# Substitutions in a nanobody designed against a DUF861 domain-containing protein

The target is a DUF861 domain-containing protein from Alphaproteobacteria.

Target sequence: MSTKPVIFSKPDVELSPSPITPQWIIEGKPNARNKILSQSEDQTACTIVWDCTGGKFNWYYDFDETVHFIEGSVTIEDGHSPARTLGPGDVIFFPAGSHAVWTVHGYIRKVAFCRKVLPAPIGTLIKGLRAVKHRLSPPKGEDSLMGAN

Starting nanobody, numbered sequentially along its chain: QVQLVESGGSLVQPGGSLRLSCAASGRTEWLHEMGWFRQAPGKEREFVAAIRIESEGRNYADSAKGRFTLSRDNTKNTVYLQMNSLKPDDTAVYYCAAERFNFQRPNIFKFDYWGQGTQVTVSS

In silico complex, binder last:
């Protein structure tokens, strides 16, 4: 049985241009870049590094994104909570279907874990399988044979 | 593995309105974006409008802003293009297109699936 190799990546790698959709830009001329550090074989998850110069823009999230900021400063507004200014060491989660306004103060760099949300039919199947398994497995007695309590 | 079927193209008078539909079928859980392109005779195909499936972020070409509106029926995997104030210059075959999910977007729009097109004619 062979194991798969661990993938090592550095967050300070060279990034490629990733322009922000012009309709999302509110103020300034933010210049964004990114690079995928690693991606799962089924393409449902990735680790990505991204940076951006100063500006203000909308961002609409098409997938779950957990962000760990490593350099710079940004203010995030989601319309539900007070605006927050974030920087190195801060972690934030953007669920799929969310919207945020980013105000980048000169520069920001982040590492993000991204995940495609599974469709509802798969979740329904998993619930059904658990229900069947539960009905076919009568309640276990506590570990009475072993005297464990 | 994804099929797109357009409908709703017809002949209308200038200033009129028309609603196009695009129904997606197959492995639609992997679609990231759906939209519309158009091609007039003797011209290159051009972008009209697109909507991101999960976030519903919308992008319109300058020629479409203020006159065309995208909407989506989440339960039917269907995207609609409401076209108002139609002009003879809007005469074209309108194609539905869809982009497969990926975590990056290249600088060039890349759509993987295309419909057969529906004819829109605005005659004066």
């Amino acid at each position: 049985m062979s194991t798969k190799p661990v993938i090592f990546s550095k967050p300070d790698v060279e990034l490629s241009p990733s322009p922000i959709t012009p309709q999302w830009i509110i103020e300034g001329k933010p210049n964004a870049r990114n690079k995928i550090l690693s991606q799962s074989e089924d393409q449902t998850a990735c680790t990505i590094v991204w940076d951006c110069t100063g500006g203000k823009f909308n961002w609409y999230y098409d997938f779950d994104e957990t962000v760990h900021f490593i350099e710079g400063s940004v203010t995030i507004e989601d319309g539900h909570s007070p605006a927050r200014t974030l920087g190195p060491g801060d972690v934030i989660f953007f669920p799929a279907g969310s919207h945020a306004v980013w105000t980048v103060h000169g520069y920001i760099r982040k590492v993000a874990f991204c995940r495609k949300v599974l469709p509802a039919p798969i979740g329904t199947l998993i619930k059904g399988l658990r229900a069947v398994k539960h009905r076919l497995s009568p309640p276990k007695g506590e570990d009475s044979l072993m005297g464990a309590n | 593995q994804v099929q797109l079927v357009e409908s709703g193209g017809s002949l209308v008078q200038p200033g009129g309105s028309l609603r196009l539909s695009c129904a997606a079928s197959g492995r639609t859980e992997w679609l990231h974006e759906m939209g519309w392109f158009r091609q007039a005779p003797g011209k290159e195909r051009e972008f009209v409008a697109a909507i991101r499936i999960e976030s519903e972020g919308r992008n319109y070409a300058d020629s479409a802003k203020g006159r065309f509106t995208l909407s989506r029926d989440n339960t039917k995997n269907t995207v609609y293009l409401q076209m108002n104030s139609l002009k003879p210059d809007d005469t074209a075959v309108y194609y539905c297109a869809a982009e497969r999910f990926n975590f990056q977007r290249p600088n060039i729009f890349k759509f993987d699936y295309w419909g057969q097109g529906t004819q829109v004619t605005v005659s004066s």

All structures and effects on binding described here are computed predictions, and none has been measured.

## Ser55Asp

Ser55Asp likely makes the nanobody a much looser binder than the starting design, which serves as the initial reference. Ser55, in the binder's CDR2, rests against target Tyr60 and hydrogen-bonds to target Asp62 through both backbone and side chain. The variant cannot be placed reliably on the target. Aspartate plausibly fails because it exchanges a small hydroxyl donor for a larger, negative group beside another carboxylate.

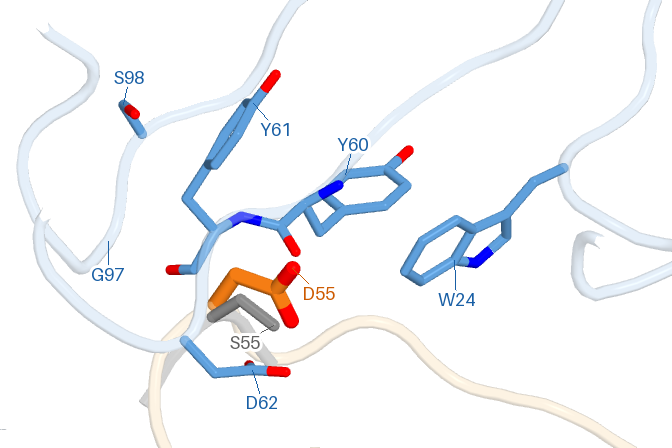
Ser55Asp overlaid on the reference pose near target Tyr60 and Asp62, with the old side chain gray, the new one orange and target residues blue. Here and below, any dashes link polar atoms that lie close in one sampled model; the text follows the consensus of the predictions, so the two can differ.

## Ser55Thr

Following Ser55Thr, the target is predicted to be bound less well than by the reference. Threonine retains the hydroxyl with which serine reaches target Asp62, yet the binding geometry becomes uncertain. Its extra methyl group may crowd target Tyr60 or turn the hydroxyl away, suggesting that shape matters here as well as hydrogen bonding.

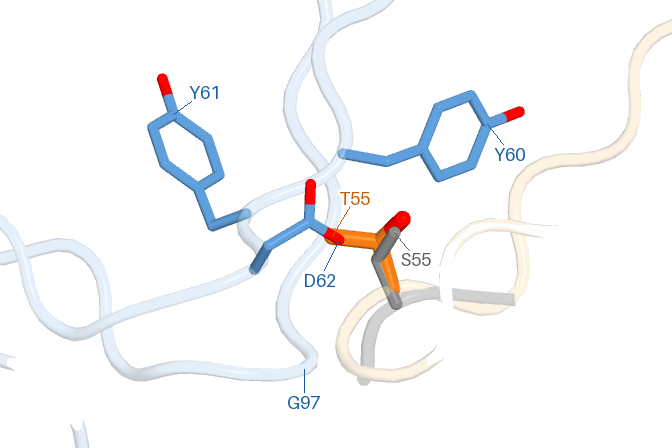
Ser55Thr superimposed on the reference pose, with target Tyr60, Tyr61 and Asp62.

## Phe101Trp

When Phe101Trp is applied, contact with the target should weaken. Phe101, in the binder's CDR3, lies against target Phe63 and Lys116, whose ring and aliphatic stem suit a nonpolar partner. Tryptophan is also aromatic, but no dependable arrangement of the complex emerges, perhaps because its larger indole fits this space poorly.

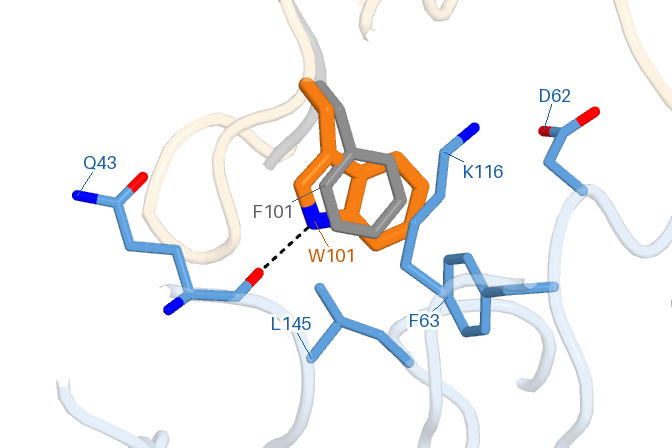
Phe101Trp with target Asp62, Phe63 and Lys116.

## Phe103Gly

As a variant of the reference, Phe103Gly is predicted to be a weaker binder. The ring of binder Phe103, also in CDR3, nestles among target Thr44, Ala45, Cys46, Phe63, Cys114 and Arg115, a largely nonpolar patch of strands and loops. Glycine leaves nothing to fill this site. The variant's placement is unresolved, consistent with the loss of a hydrophobic anchor.

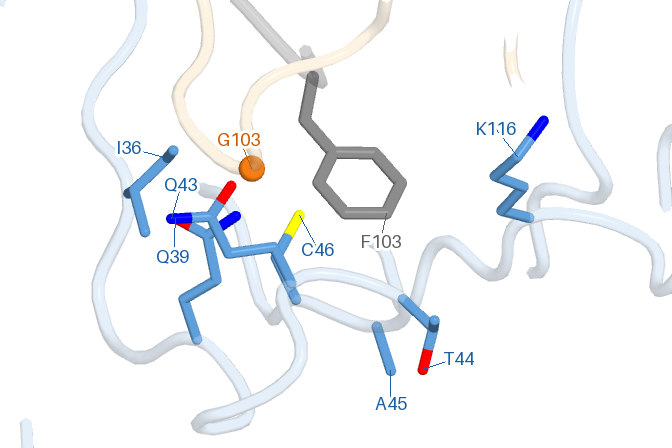
Phe103Gly laid onto the reference pose beside target Thr44, Ala45 and Cys46.

## Ser55Tyr

In the Ser55Tyr variant, the modelled interaction with the target is weakened. Tyrosine might in principle stack with target Tyr60, but no well-defined complex results. Its hydroxyl lies much farther from the backbone than that of serine, so it probably cannot reproduce the close hydrogen bonding to target Asp62.

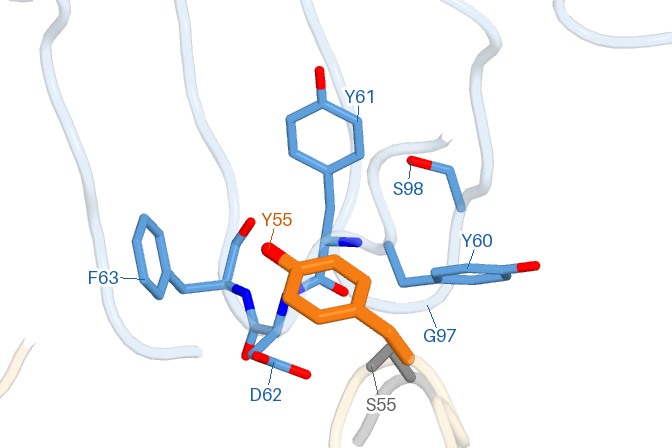
Ser55Tyr overlaid on the reference pose near target Tyr60, Asp62 and Phe63.

## Ser55Lys

Once Ser55Lys is introduced, the predicted interaction weakens sharply. Although a positive charge might seem to complement target Asp62, the model finds no convincing way to dock the variant. Acidic, basic, branched and aromatic replacements all fare worse than serine, which points to a need for its compact size and short reach.

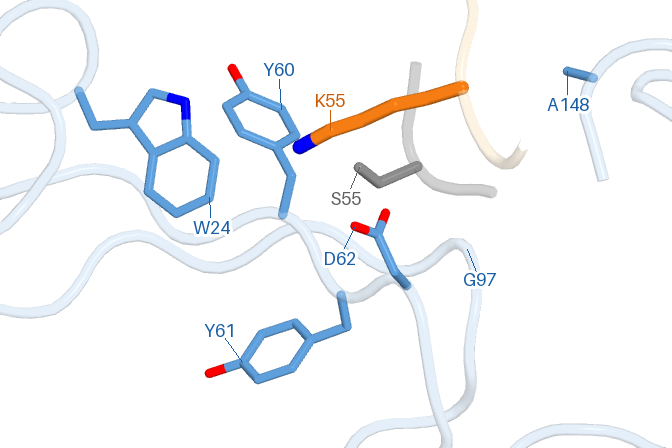
Ser55Lys with target Trp24, Tyr60 and Asp62.

## Glu54Pro

Glu54Pro likely makes the binder looser than the reference. Binder Glu54 lies in CDR2 against target Asp62 and Ala96, both in loops. Proline shortens the side chain, removes the backbone amide hydrogen and constrains the chain immediately before Ser55. Any of these could contribute, but the variant's position is too uncertain to distinguish them.

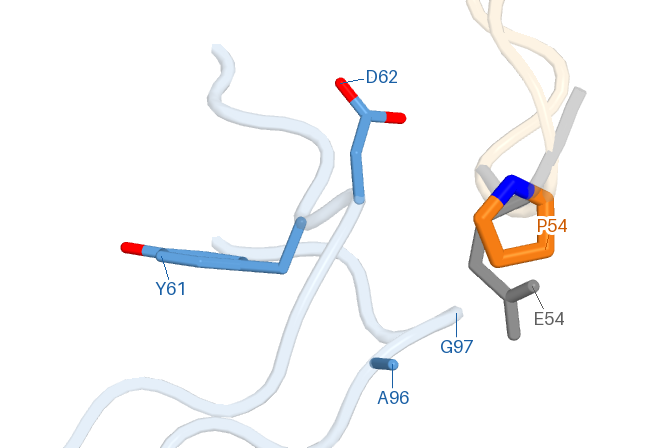
Glu54Pro superimposed on the reference pose beside target Asp62 and Ala96.

## Phe103Val

Following Phe103Val, the target is expected to be bound far less well than by the reference. Valine is hydrophobic, but short and branched, and probably cannot span the patch from target Thr44 to Phe63 and Cys114 as phenylalanine does. No credible binding mode is obtained. Both smaller residues thus argue for the full ring, although the contacts do not explain why valine costs more than glycine.

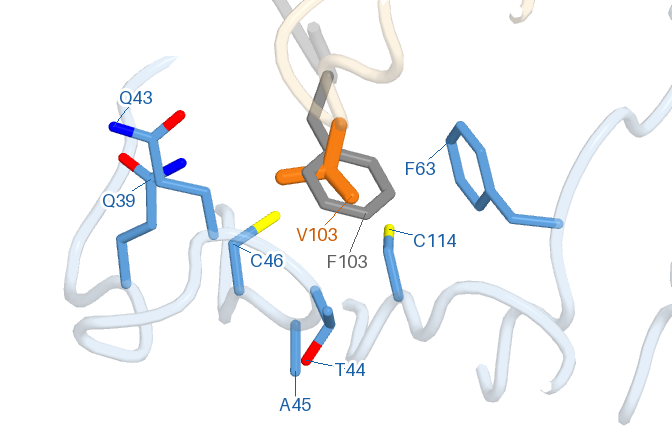
Phe103Val among target Thr44, Ala45, Cys46, Phe63 and Cys114.

## Glu54Arg

When Glu54Arg is applied, binding should weaken. Reversing the charge beside target Asp62 looks attractive, but it leaves the nanobody without a clear position on the target. Binder Arg52 already forms a salt bridge with that aspartate, so another arginine may add little. Together with the proline result, this suggests that glutamate's fit against target Asp62 and Ala96, or its support of the CDR2 conformation, outweighs simple charge matching.

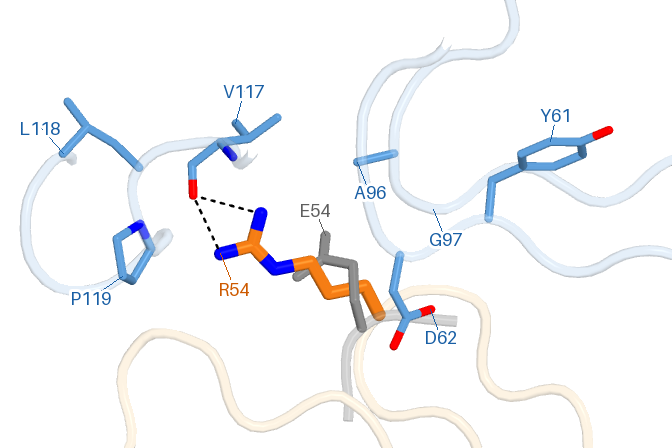
Glu54Arg with target Asp62, Ala96 and Gly97.

## Gly57Tyr

Relative to the reference, Gly57Tyr is predicted to be a stronger binder. Gly57, in the binder's CDR2, only grazes target Tyr60, whereas tyrosine lies against both Tyr60 and the helical Trp24. Covering these aromatic side chains with another ring is a plausible source of the gain.

The pose also shifts. Binder Arg100 gains a hydrogen bond to target Gln43, binder Gln104 gains a backbone hydrogen bond with target Ser18, and binder Asn107 moves from target Pro19 to Thr21. These changes may contribute too. The Gly57Tyr variant becomes the reference.

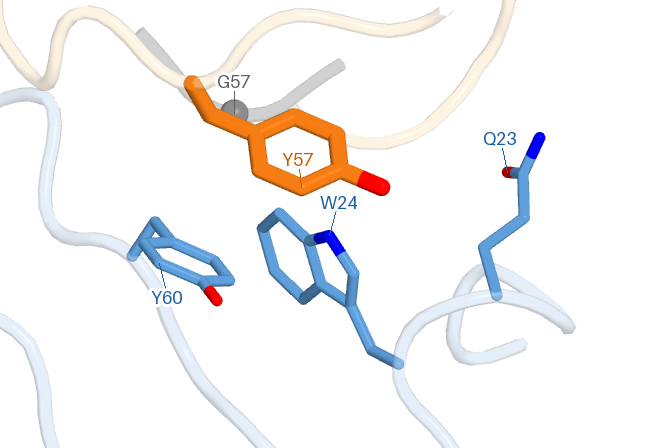
Gly57Tyr with target Gln23, Trp24 and Tyr60.

## Phe101Gly

In the Phe101Gly variant, the computed interaction is greatly weakened. Glycine removes the ring that meets target Phe63 and Lys116, and the complex is no longer modelled with confidence. Since the larger tryptophan is also unfavorable, the site appears to need a side chain close to phenylalanine in size and shape.

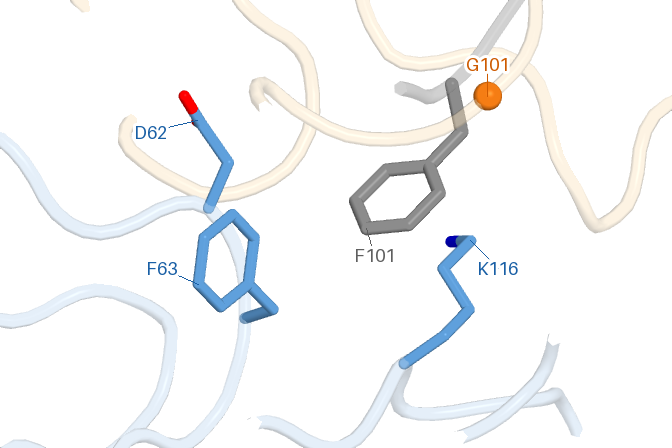
Phe101Gly laid onto the reference pose near target Asp62, Phe63 and Lys116.

## Pro106Gly

Once Pro106Gly is introduced, the predicted interaction strengthens. Pro106, in the binder's CDR3, makes only glancing contact with target Trp59 and Phe63, and glycine has no consistent partner. Binder Arg52 loses its contact with target Trp24, and the recently gained hydrogen bonds to target Gln43 and Ser18 disappear. The contacts therefore do not explain the improvement; releasing proline's backbone constraint may let CDR3 settle more comfortably. Pro106Gly joins Gly57Tyr in the reference.

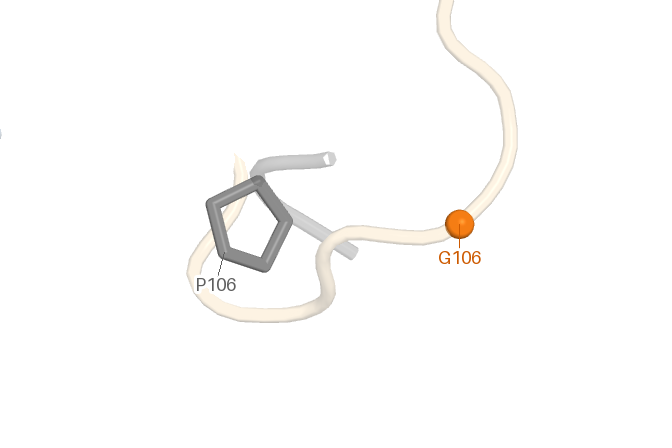
Pro106Gly with the previous binder laid onto the new pose and no target residue near enough to draw.

## His32Tyr

His32Tyr likely leaves the binder neither tighter nor looser than the reference. His32, in the binder's CDR1, lies against target Asp62. Tyrosine keeps this contact and adds a hydrogen bond, while binder Asn107 regains contact with target Pro19. The new bond may merely replace one that the aspartate would make with water. The substitution is not retained.

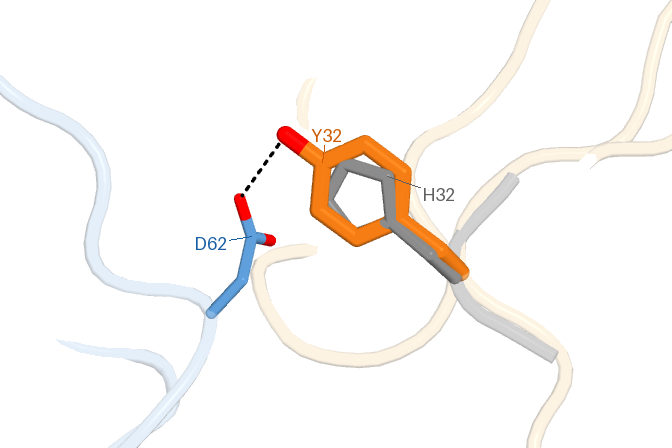
His32Tyr beside target Asp62.

## Asn107Gly

Following Asn107Gly, the target is predicted to be bound better than by the reference. In the current reference, this CDR3 asparagine has no persistent contact with the target, and the glycine has none either. The benefit is presumably indirect, perhaps arising from further backbone freedom next to binder Gly106. Asn107Gly is carried forward alongside Gly57Tyr and Pro106Gly.

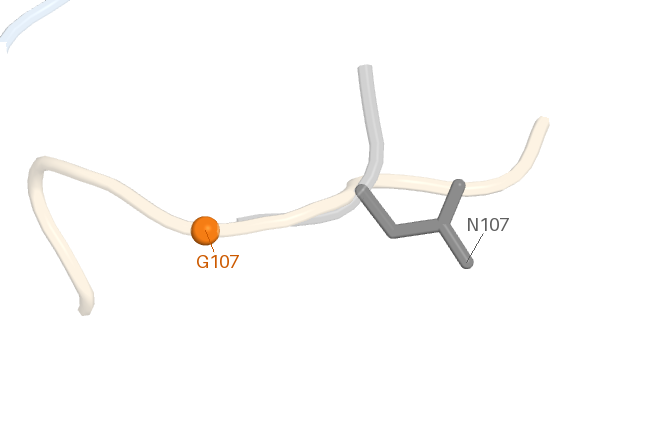
Asn107Gly with the previous binder superimposed on the new pose and no target residue within drawing range.

## Glu29Phe

When Glu29Phe is applied, binding should persist essentially unchanged. Glu29, in the binder's CDR1, forms a backbone hydrogen bond to target Lys116 and touches Pro119. Phenylalanine preserves both and also lies against target Thr44 and Lys116, while binder Gln104 gains packing against target Asn34. The added contact brings no clear advantage, suggesting that the backbone matters more here than the side chain. The reference keeps glutamate.

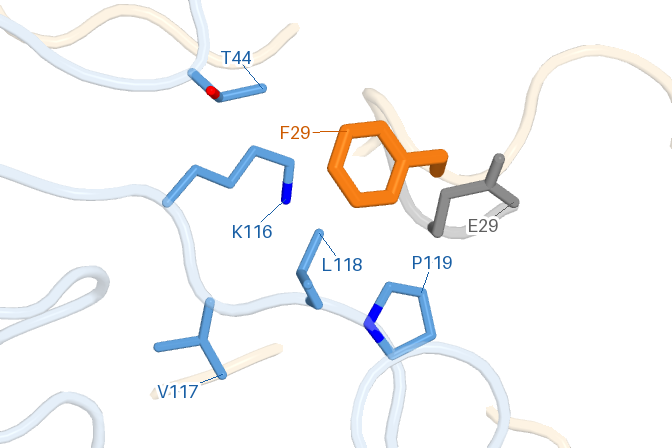
Glu29Phe with target Thr44, Lys116 and Pro119.

## Tyr57Val

As a variant of the reference, Tyr57Val is predicted to be a much weaker binder. Valine still touches target Tyr60 but no longer reaches Trp24, and binder Ser55 loses its own contact with Tyr60. CDR3 gains interactions, with binder Gln104 meeting target Ser18 and Asn34 and binder Gly106 forming a main-chain hydrogen bond with target Thr21, but these do not compensate. As glycine also falls short of tyrosine, the likely requirement is a side chain broad enough to engage both target rings.

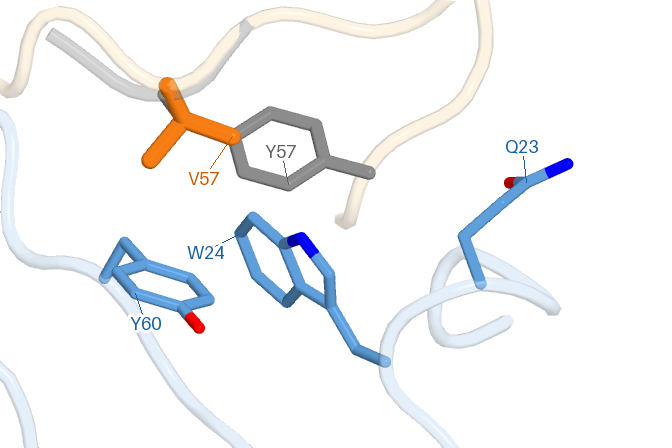
Tyr57Val with target Gln23, Trp24 and Tyr60.

## Ile108Asp

In the Ile108Asp variant, the modelled interaction is preserved. Neither isoleucine nor aspartate at this CDR3 position contacts the target consistently, which probably explains why exchanging a hydrophobic side chain for a charged one matters so little. The reference keeps isoleucine.

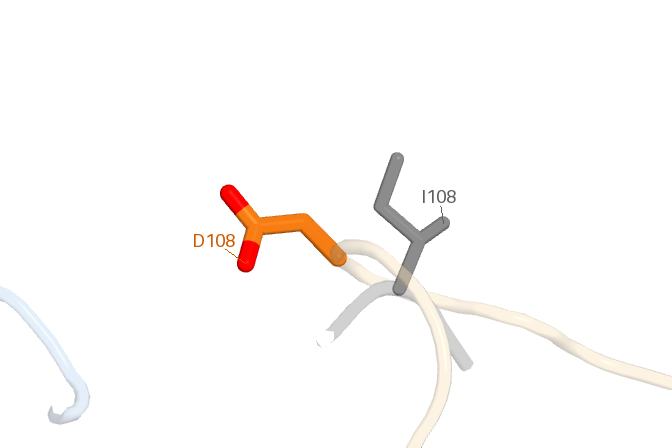
Ile108Asp, with no target residue close enough to be shown.

## The resulting design and what the target asks of a binder

The best design is Gly57Tyr + Pro106Gly + Asn107Gly. It is predicted to bind far better than the starting nanobody, although its interface is modelled with only moderate confidence.

Final sequence: QVQLVESGGSLVQPGGSLRLSCAASGRTEWLHEMGWFRQAPGKEREFVAAIRIESEYRNYADSAKGRFTLSRDNTKNTVYLQMNSLKPDDTAVYYCAAERFNFQRGGIFKFDYWGQGTQVTVSS

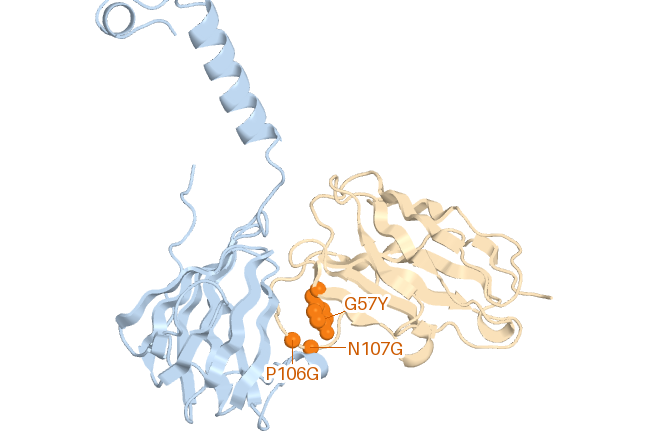
The whole final complex, with the target pale blue, the binder pale orange and the side chains that differ from the start as orange spheres.

The predictions favor aromatic side chains matched to their sites. Binder Phe103 covers the patch around target Thr44, Ala45, Cys46, Phe63 and Cys114, binder Phe101 meets target Phe63 and Lys116, and binder Tyr57 spans target Trp24 and Tyr60. Every smaller residue tried at these positions is disfavored, as is tryptophan at 101.

Around target Asp62, the predictions favor keeping the compact hydroxyl of binder Ser55 and the neighboring Glu54. Larger residues at 55, and proline or arginine at 54, are best avoided. Binder Arg52 supplies the salt bridge to Asp62, binder Trp30 lies against target Gln43, Thr44, Lys116 and Leu118, and binder Gln104 hydrogen-bonds to target Asn34, although no candidate tests these residues directly.

Binder positions 29, 32 and 108 tolerate the replacements tried without benefiting from them. At 106 and 107, the predictions favor glycine, possibly because a more flexible CDR3 seats its phenylalanines more easily.